Residue-by-residue changes in a nanobody against a protein-glutamate methylesterase

The target is a protein-glutamate methylesterase from Thermoanaerobacteraceae: MKNKCIVLIGSSTGGPRALEYLLSSLPENIGVPFIVVQHMPQKFTSLMAERLDIKCKIKVKEAEDGEVVRSDVAYITPGDKHLLLVKEGDEVKIKLLEQFDSIYKPSIDATFISASKLDSCIIAVILTGMGSDGSKGIRFLKEKKAFIISQDVESSIAKGMPYSAIKTGLVDKILPLDKIPQEIIEKVREFYGNQSIY

The starting nanobody, numbered sequentially like the target: DVQLVESGGGVVQPGGSLRLSCVASGYIFKDFSMGWYRQAPGKEREKVAHISTGGFARYADSAKGRFTISRDESKNTVYLQMNSLRPEDTAAYYCRAQRGLGLKSYWGQGTLVTVSS

The predicted pose of the binder on its target:
């Protein structure tokens, strides 16, 4: 089976509202998985996943160690873990770690760097947040021709993460929050339009 | 091509149950999300239930709590268990297979469900 496209989303301050808007705007048959890294304590990531699951057409769940990444699911990184994407055979699996070289837990960079080692098409999205987590990971992803979207500063509740991502010079599109779902949909259509169905 | 063949329709009294089946052929079933739709006489076709490639189900409000969609990968089959049937559930029921945005979806020929005394 050919590699599938994977959407990565990193967020922090203001992220839960931004994630709700983005994920609830997606159709049930989007055809790709979403990996979400929200800077949030462990007590709240499972609750956020449950709330989003009610509001979204795609499945939203907290990620479990060792599970296969499936299309039409958004996987929320548990607040006390780091999430790595690992290729095993023809599948991409989730690996949850206690420790990673980062002051953030969960680390957006950890997930982005792990995804850069895959053969998959990657769309990465940086949303509102404080700090600069994700900007290191963008450099790794861009070497593999990932498509990088940053929320614009004007629509971000917290400007740090979008600003840091934009300053890398590696972001392909800078968009207000309300335009990001359609951009993701268009990029997914382009990927499937170029892919053989045989 | 994908071929979808529905079965299990029939006539049942209000409050009764039916189980619809849809057997898929021609493609790798695991790559498709599957859905059940229905069309009553003079009405638009409407979604009843959907199940993702990973087995996660969603339901229309009219079906919640009464209908259950499931899939069996070993048999390339999707099911719709319909309980507590009402006259307004009378319709032709269609199976649909989908594989992401921009790709062709496939429809079955339908199976008729009639709920009446």
């Amino acid at each position: 089976m050919k590699n599938k496209c994977i959407v990565l989303i990193g967020s922090s301050t203001g992220g839960p509202r931004a994630l709700e808007y983005l994920l609830s705007s997606l159709p049930e048959n989007i055809g790709v998985p979403f990996i979400v890294v929200q800077h949030m304590p462990q007590k709240f990531t499972s609750l956020m996943a449950e709330r989003l699951d009610i509001k979204c057409k795609i499945k939203v769940k907290e990620a479990e160690d060792g599970e296969v990444v499936r299309s039409d699911v958004a996987y929320i990184t548990p607040g006390d873990k780091h999430l790595l994407l690992v290729k095993e055979g023809d599948e991409v699996k989730i690996k949850l770690l206690e420790q990673f070289d980062s002051i953030y837990k969960p680390s957006i960079d950890a997930t982005f760097i792990s995804a850069s080692k895959l053969d998959s098409c990657i769309i990465a999205v940086i949303l509102t947040g404080m700090g600069s987590d994700g900007s290191k990971g963008i450099r790794f992803l861009k070497e593999k021709k990932a498509f990088i979207i940053s929320q614009d500063v004007e629509s971000s509740i917290a400007k740090g993460m979008p600003y840091s991502a934009i300053k890398t010079g590696l972001v392909d599109k800078i968009l207000p929050l309300d335009k990001i779902p359609q951009e993701i949909i268009e990029k997914v259509r382009e990927f499937y339009g170029n892919q053989s169905i045989y | 091509d994908v071929q979808l063949v529905e079965s299990g329709g029939g006539v049942v009294q209000p409050g009764g149950s039916l189980r619809l089946s849809c057997v898929a052929s021609g493609y790798i079933f695991k790559d498709f999300s599957m859905g059940w739709y229905r069309q009553a006489p003079g009405k638009e076709r409407e979604k009843v239930a959907h199940i993702s490639t990973g087995g996660f189900a969603r339901y229309a409000d009219s079906a919640k709590g009464r209908f259950t969609i499931s899939r069996d990968e070993s048999k390339n089959t999707v099911y719709l268990q319909m309980n507590s049937l009402r006259p307004e559930d009378t319709a032709a029921y269609y199976c649909r297979a989908q594989r992401g945005l921009g790709l062709k979806s496939y429809w079955g020929q339908g199976t008729l469900v009639t709920v009446s005394s």

All structures and changes in binding here come from prediction, not from measurement.

The first mutant combines H50Y and R58Y in the binder's CDR2. H50 rests against target E28, while R58 forms a salt bridge with target D53 and hydrogen bonds to the backbone of D53, C56, K57 and I58. Computed binding goes down sharply, and no reliable pose emerges. Tyrosine has neither arginine's charge nor its spread of hydrogen-bond donors, a likely cause, though H50Y may contribute.

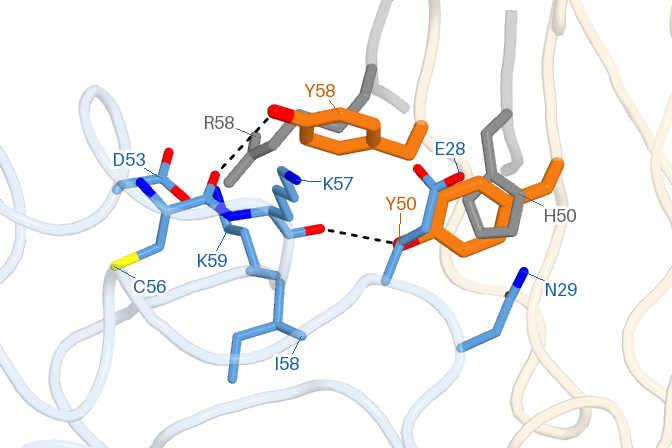
R58Y and H50Y near target E28, D53 and C56 to K59, with old side chains gray, new ones orange and target residues blue. The close-ups each come from a single predicted structure, whose polar contacts are dashed; some don't hold up in repeat predictions, and the text doesn't count them.

Another mutant pairs R58Y with F56Y, adding a hydroxyl to a CDR2 ring that lies on target K59 and V73. Computed binding again goes far down, with no dependable pose. The shared loss of R58 could explain both results, so little is learned about the hydroxyl.

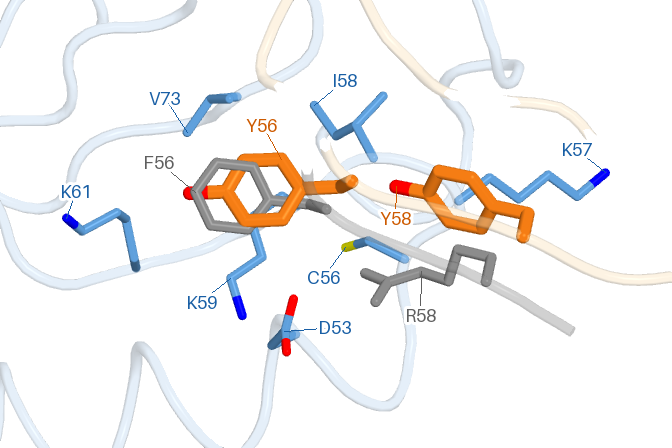
R58Y and F56Y with target D53, C56 to K59, K61 and V73.

R58W replaces the same arginine, together with Y27L in CDR1, where the tyrosine only grazes target I197. The result is a steep drop in computed binding and an uncertain pose. Since Y27 contributes so little contact, the missing arginine is the stronger suspect.

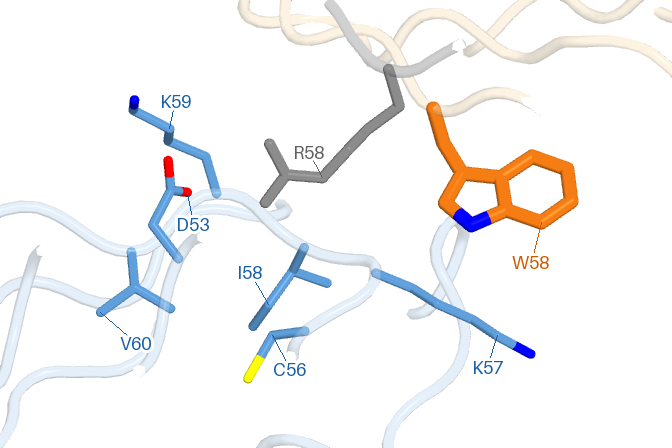
R58W with target D53 and C56 to V60.

In CDR3, Q98R comes with L101E. Q98 brushes target E28 and N29, while L101 sits against P27, N29, I30 and I185 and makes a backbone hydrogen bond with N29. Computed binding goes down heavily, and the binder cannot be placed with confidence. Burying a carboxylate in a largely nonpolar spot would be costly, although this pair does not separate the replacements.

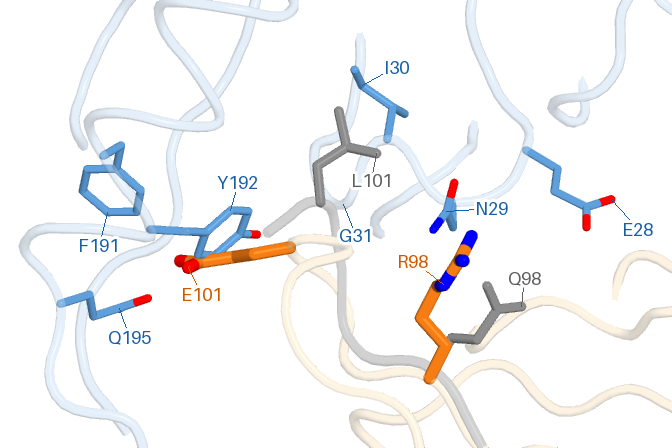
L101E and Q98R, overlaid on the earlier design's pose, with target E28 to G31, F191 and Y192.

F56W enlarges the ring on target K59 and V73, and G100Y adds a ring in CDR3, where glycine skims target N29, I30 and G31. Computed binding goes down, with no trustworthy pose. Either bulky group might crowd the interface, and the starting design remains the baseline.

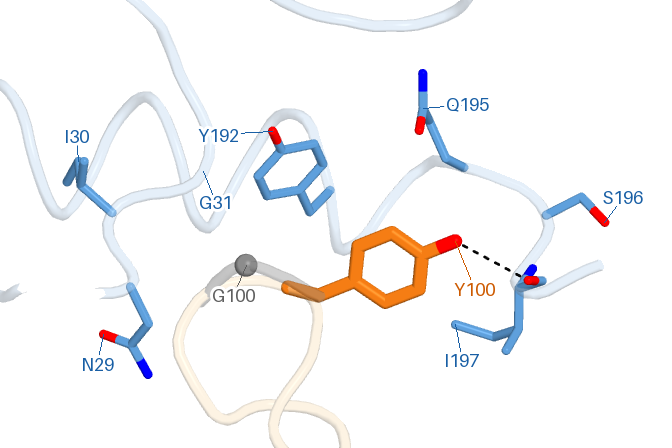
G100Y with target N29 to G31 and Y192.

S52F changes a CDR2 serine that hardly reaches target D72. Computed binding goes up, making this the new baseline. The phenylalanine lies against target I58, K59 and D72, probably filling space that serine leaves empty. Even charged residues such as lysine offer hydrocarbon stretches for a ring to rest on.

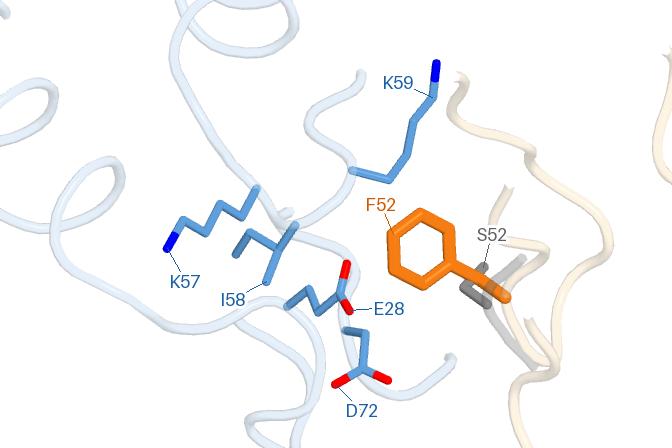
S52F with target I58, K59 and D72.

Nearby in CDR2, G54I replaces a glycine in faint contact with target R70. This time computed binding goes down. Isoleucine reaches target R70 and V73, but the pose shifts, and binder F56 loses V73 while binder L101 picks up target V188. The branched side chain seems too large to fit without disturbing its neighbors.

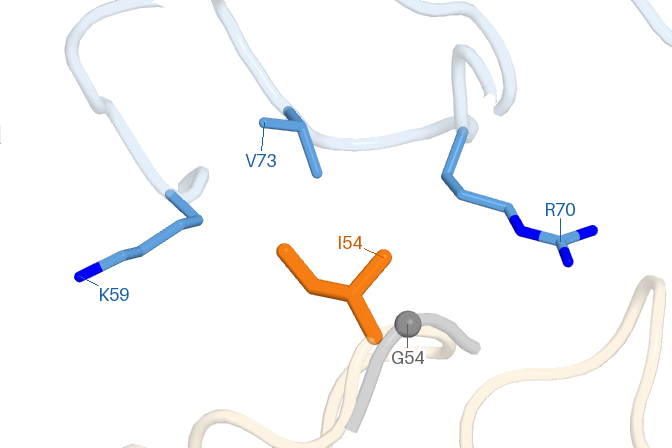
G54I with target K59, R70 and V73.

H50V swaps out the histidine resting on target E28. Against the baseline, computed binding goes down. Valine makes no lasting target contact. Binder S33 and F52 gain contact with target N29, and binder F56 with D72, but F52 loses target I58 and R58 loses its hydrogen bond to the D53 backbone. Histidine may therefore help keep CDR2 seated, besides touching E28.

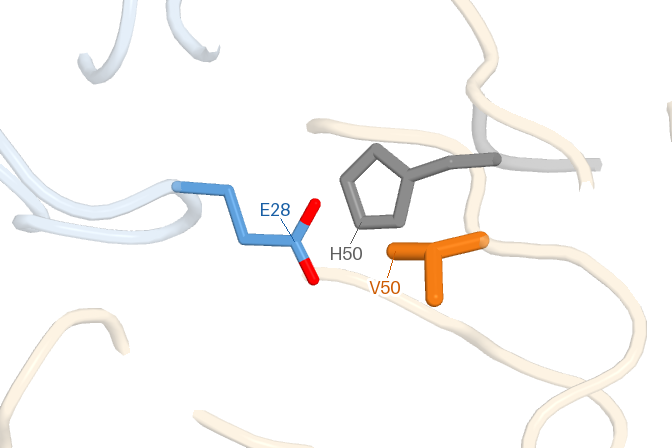
H50V with target E28.

L101V shortens the CDR3 leucine, which in the current baseline contacts target P27, I30, I185 and R189 and hydrogen bonds to the N29 backbone. Computed binding goes up, and valine joins F52 in the baseline. It keeps the backbone bond and nestles against target I30, V188 and R189. A compact nonpolar group may suit this spot better, though the contacts alone do not show why.

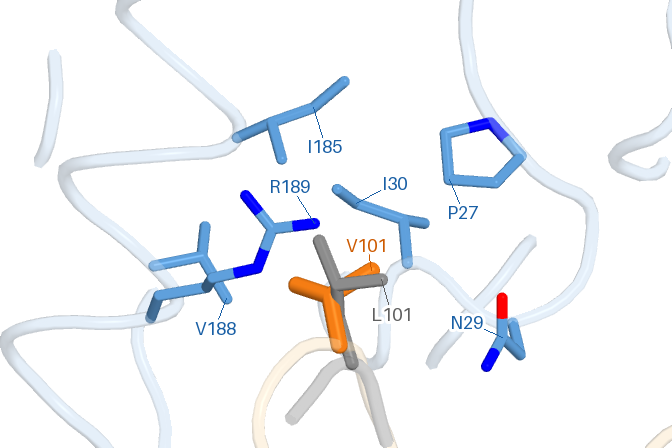
L101V with target P27, N29, I30, I185, V188 and R189.

F52R and Q98N alter the ring on target I58, K59 and D72 and the glutamine now lying against target N29. Computed binding goes a long way down, and the pose becomes unreliable. Arginine could in principle pair with D72, but it removes the ring and brings positive charge toward K59. The shorter asparagine may also cost something.

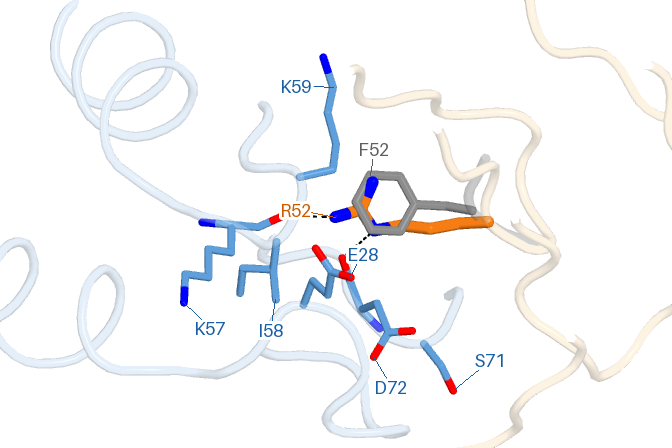
F52R with target I58, K59 and D72.

G102D and L103E put acids into CDR3, where G102 just reaches target R189 and L103 leans on target Y192. There is a large fall in computed binding. D102 does form a salt bridge with R189, and binder G100 gains a backbone hydrogen bond to target N29. However, E103 finds no stable partner and binder V101 loses target V188. The new polar contacts apparently cannot repay the lost nonpolar packing.

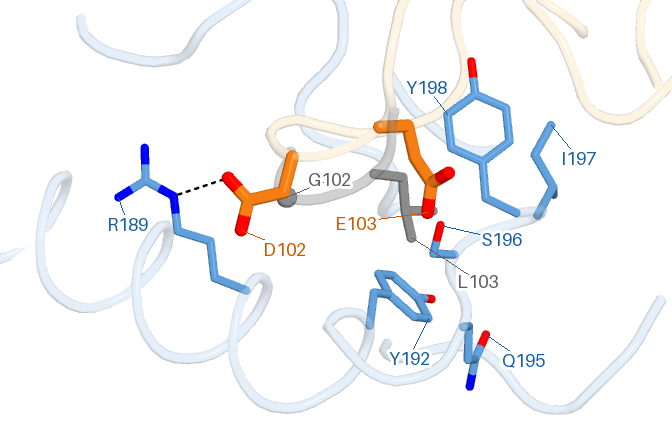
L103E and G102D with target R189 and Y192.

F56K replaces the ring that now covers target K59, K61 and V73. Computed binding goes down steeply, leaving no credible pose. As a lone replacement, it shows that this position matters. Lysine probably both forfeits the flat packing surface and repels the target's lysines.

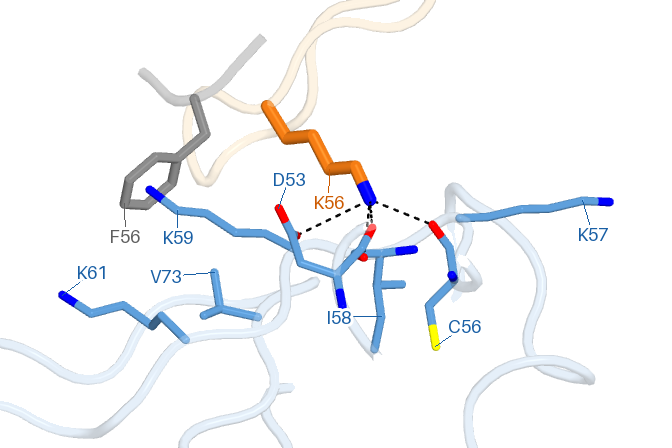
F56K with target K59, K61 and V73.

G100R and G102V give side chains to CDR3 glycines. G100 lightly touches target N29, I30, G31 and Y192, and G102 grazes R189. For this pair, computed binding goes far down and the pose is undetermined. Every mutant that replaces either glycine has fared worse, perhaps because the loop needs their small size or backbone freedom, but none tests one alone.

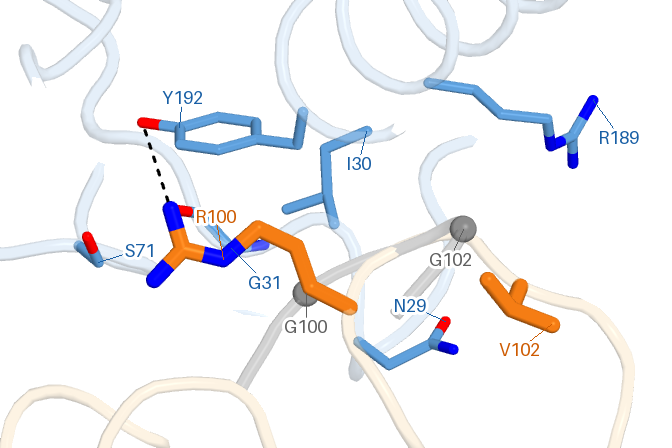
G100R and G102V with target N29 to G31, R189 and Y192.

R58L changes only the arginine, which in this baseline bonds to the backbone of target D53, C56 and I58 and pairs with the D53 side chain. Computed binding goes down drastically, without a reliable pose. Backbone carbonyls around the end of a helix, plus a nearby aspartate, are natural partners for arginine, and leucine can satisfy none of them. This supports the idea that losing R58 also hurts the tyrosine and tryptophan mutants.

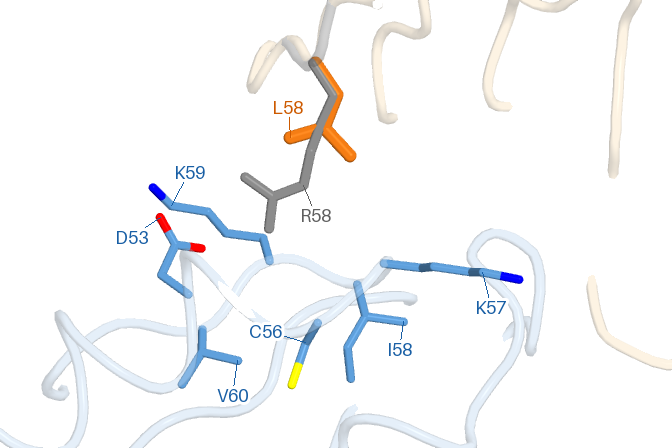
R58L, overlaid on the earlier design's pose, with target D53 and C56 to V60.

F52V puts a smaller nonpolar group in place of the ring on target I58, K59 and D72. Computed binding goes down. Valine retains only D72, suggesting that this position needs reach as well as hydrophobicity.

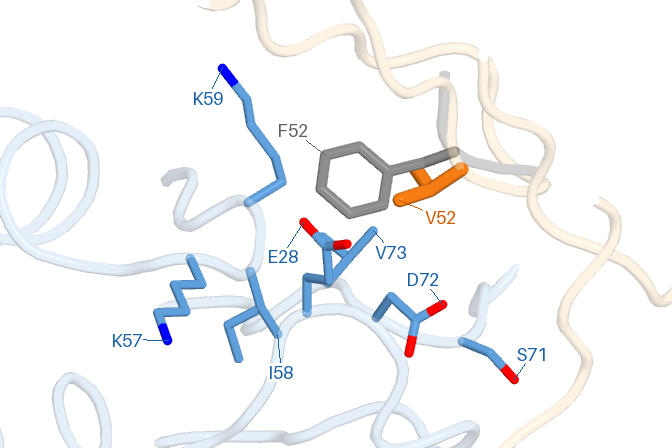
F52V with target I58, K59 and D72.

G54A and Q98R change the glycine that skims target R70 and the glutamine against target N29. Together they make computed binding go up, and both enter the baseline. A54 rests on R70, apparently small enough to fit where isoleucine shifts the pose. R98 lies along target E28 and N29 and forms a salt bridge with E28. Neither replacement can take sole credit, but the result points toward L101E as the trouble in the earlier Q98R mutant.

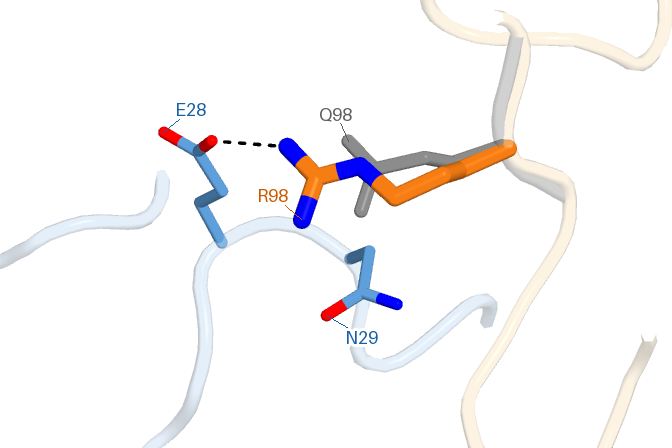
Q98R with target E28 and N29.

R99G removes a CDR3 side chain that has only marginal contact with target G31 and Y192. Computed binding goes down by a wide margin, and no convincing pose remains. The contacts do not explain this, though glycine might leave the loop too flexible.

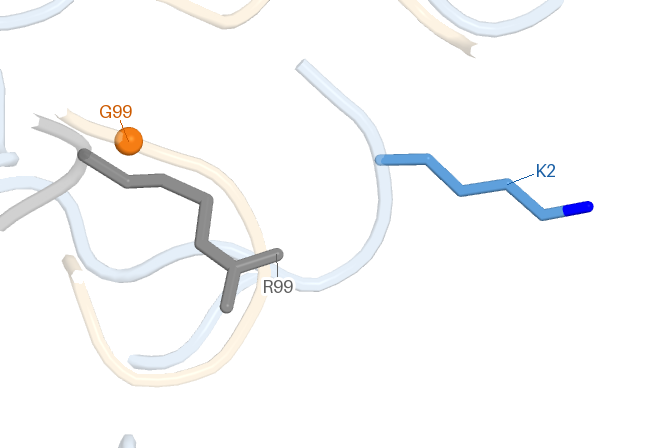
R99G with target K2.

T53S trims a methyl group from a CDR2 threonine that brushes target R70 and S71. Computed binding stays about level, so the baseline keeps threonine. Binder S53 and K30 each gain a hydrogen bond to target R70 involving backbone atoms. Such bonds may simply replace ones to water, for little net gain.

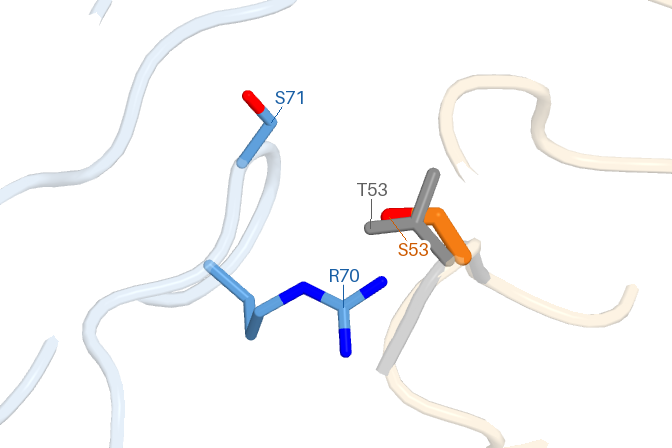
T53S with target R70 and S71.

The best design overall carries S52F, G54A, Q98R and L101V. Its computed binding is far above that of the start, and its interface is predicted with confidence: DVQLVESGGGVVQPGGSLRLSCVASGYIFKDFSMGWYRQAPGKEREKVAHIFTAGFARYADSAKGRFTISRDESKNTVYLQMNSLRPEDTAAYYCRARRGVGLKSYWGQGTLVTVSS

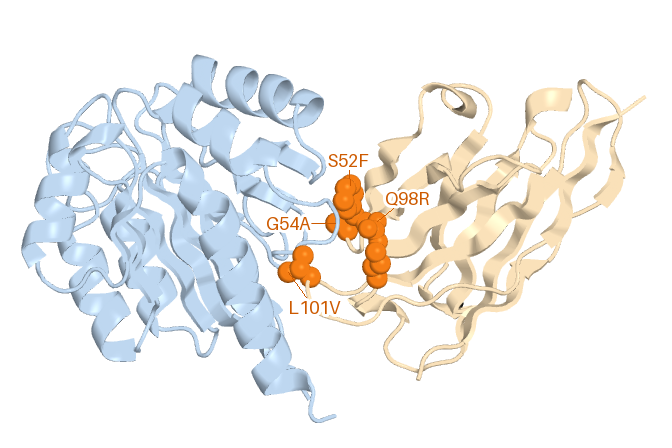
The final complex, with the target pale blue, the binder pale orange and side chains that differ from the start as orange spheres.

For this target, the predictions favor a CDR2 anchored by arginine at binder position 58, bonding to target D53 and the backbone of C56 and I58, even with target K59 close by. They favor phenylalanine at 52, over target I58, K59 and D72, and at 56, over K59, K61 and V73. Position 54 appears to want only a small group against target R70. Target E28 is met by binder H50 and by salt bridges from R98 and framework K47.

In CDR3, the predictions favor a compact nonpolar residue at 101, against target I30, I185, V188 and R189, with backbone hydrogen bonds to N29 and I30. They also favor keeping binder L103 on target Y192, retaining R99 and, less certainly, leaving glycines at 100 and 102. They argue against replacing R58, shrinking H50 or F52 to valine, putting lysine at 56 or isoleucine at 54, and, on the evidence of paired replacements, introducing acids at 101 or 103.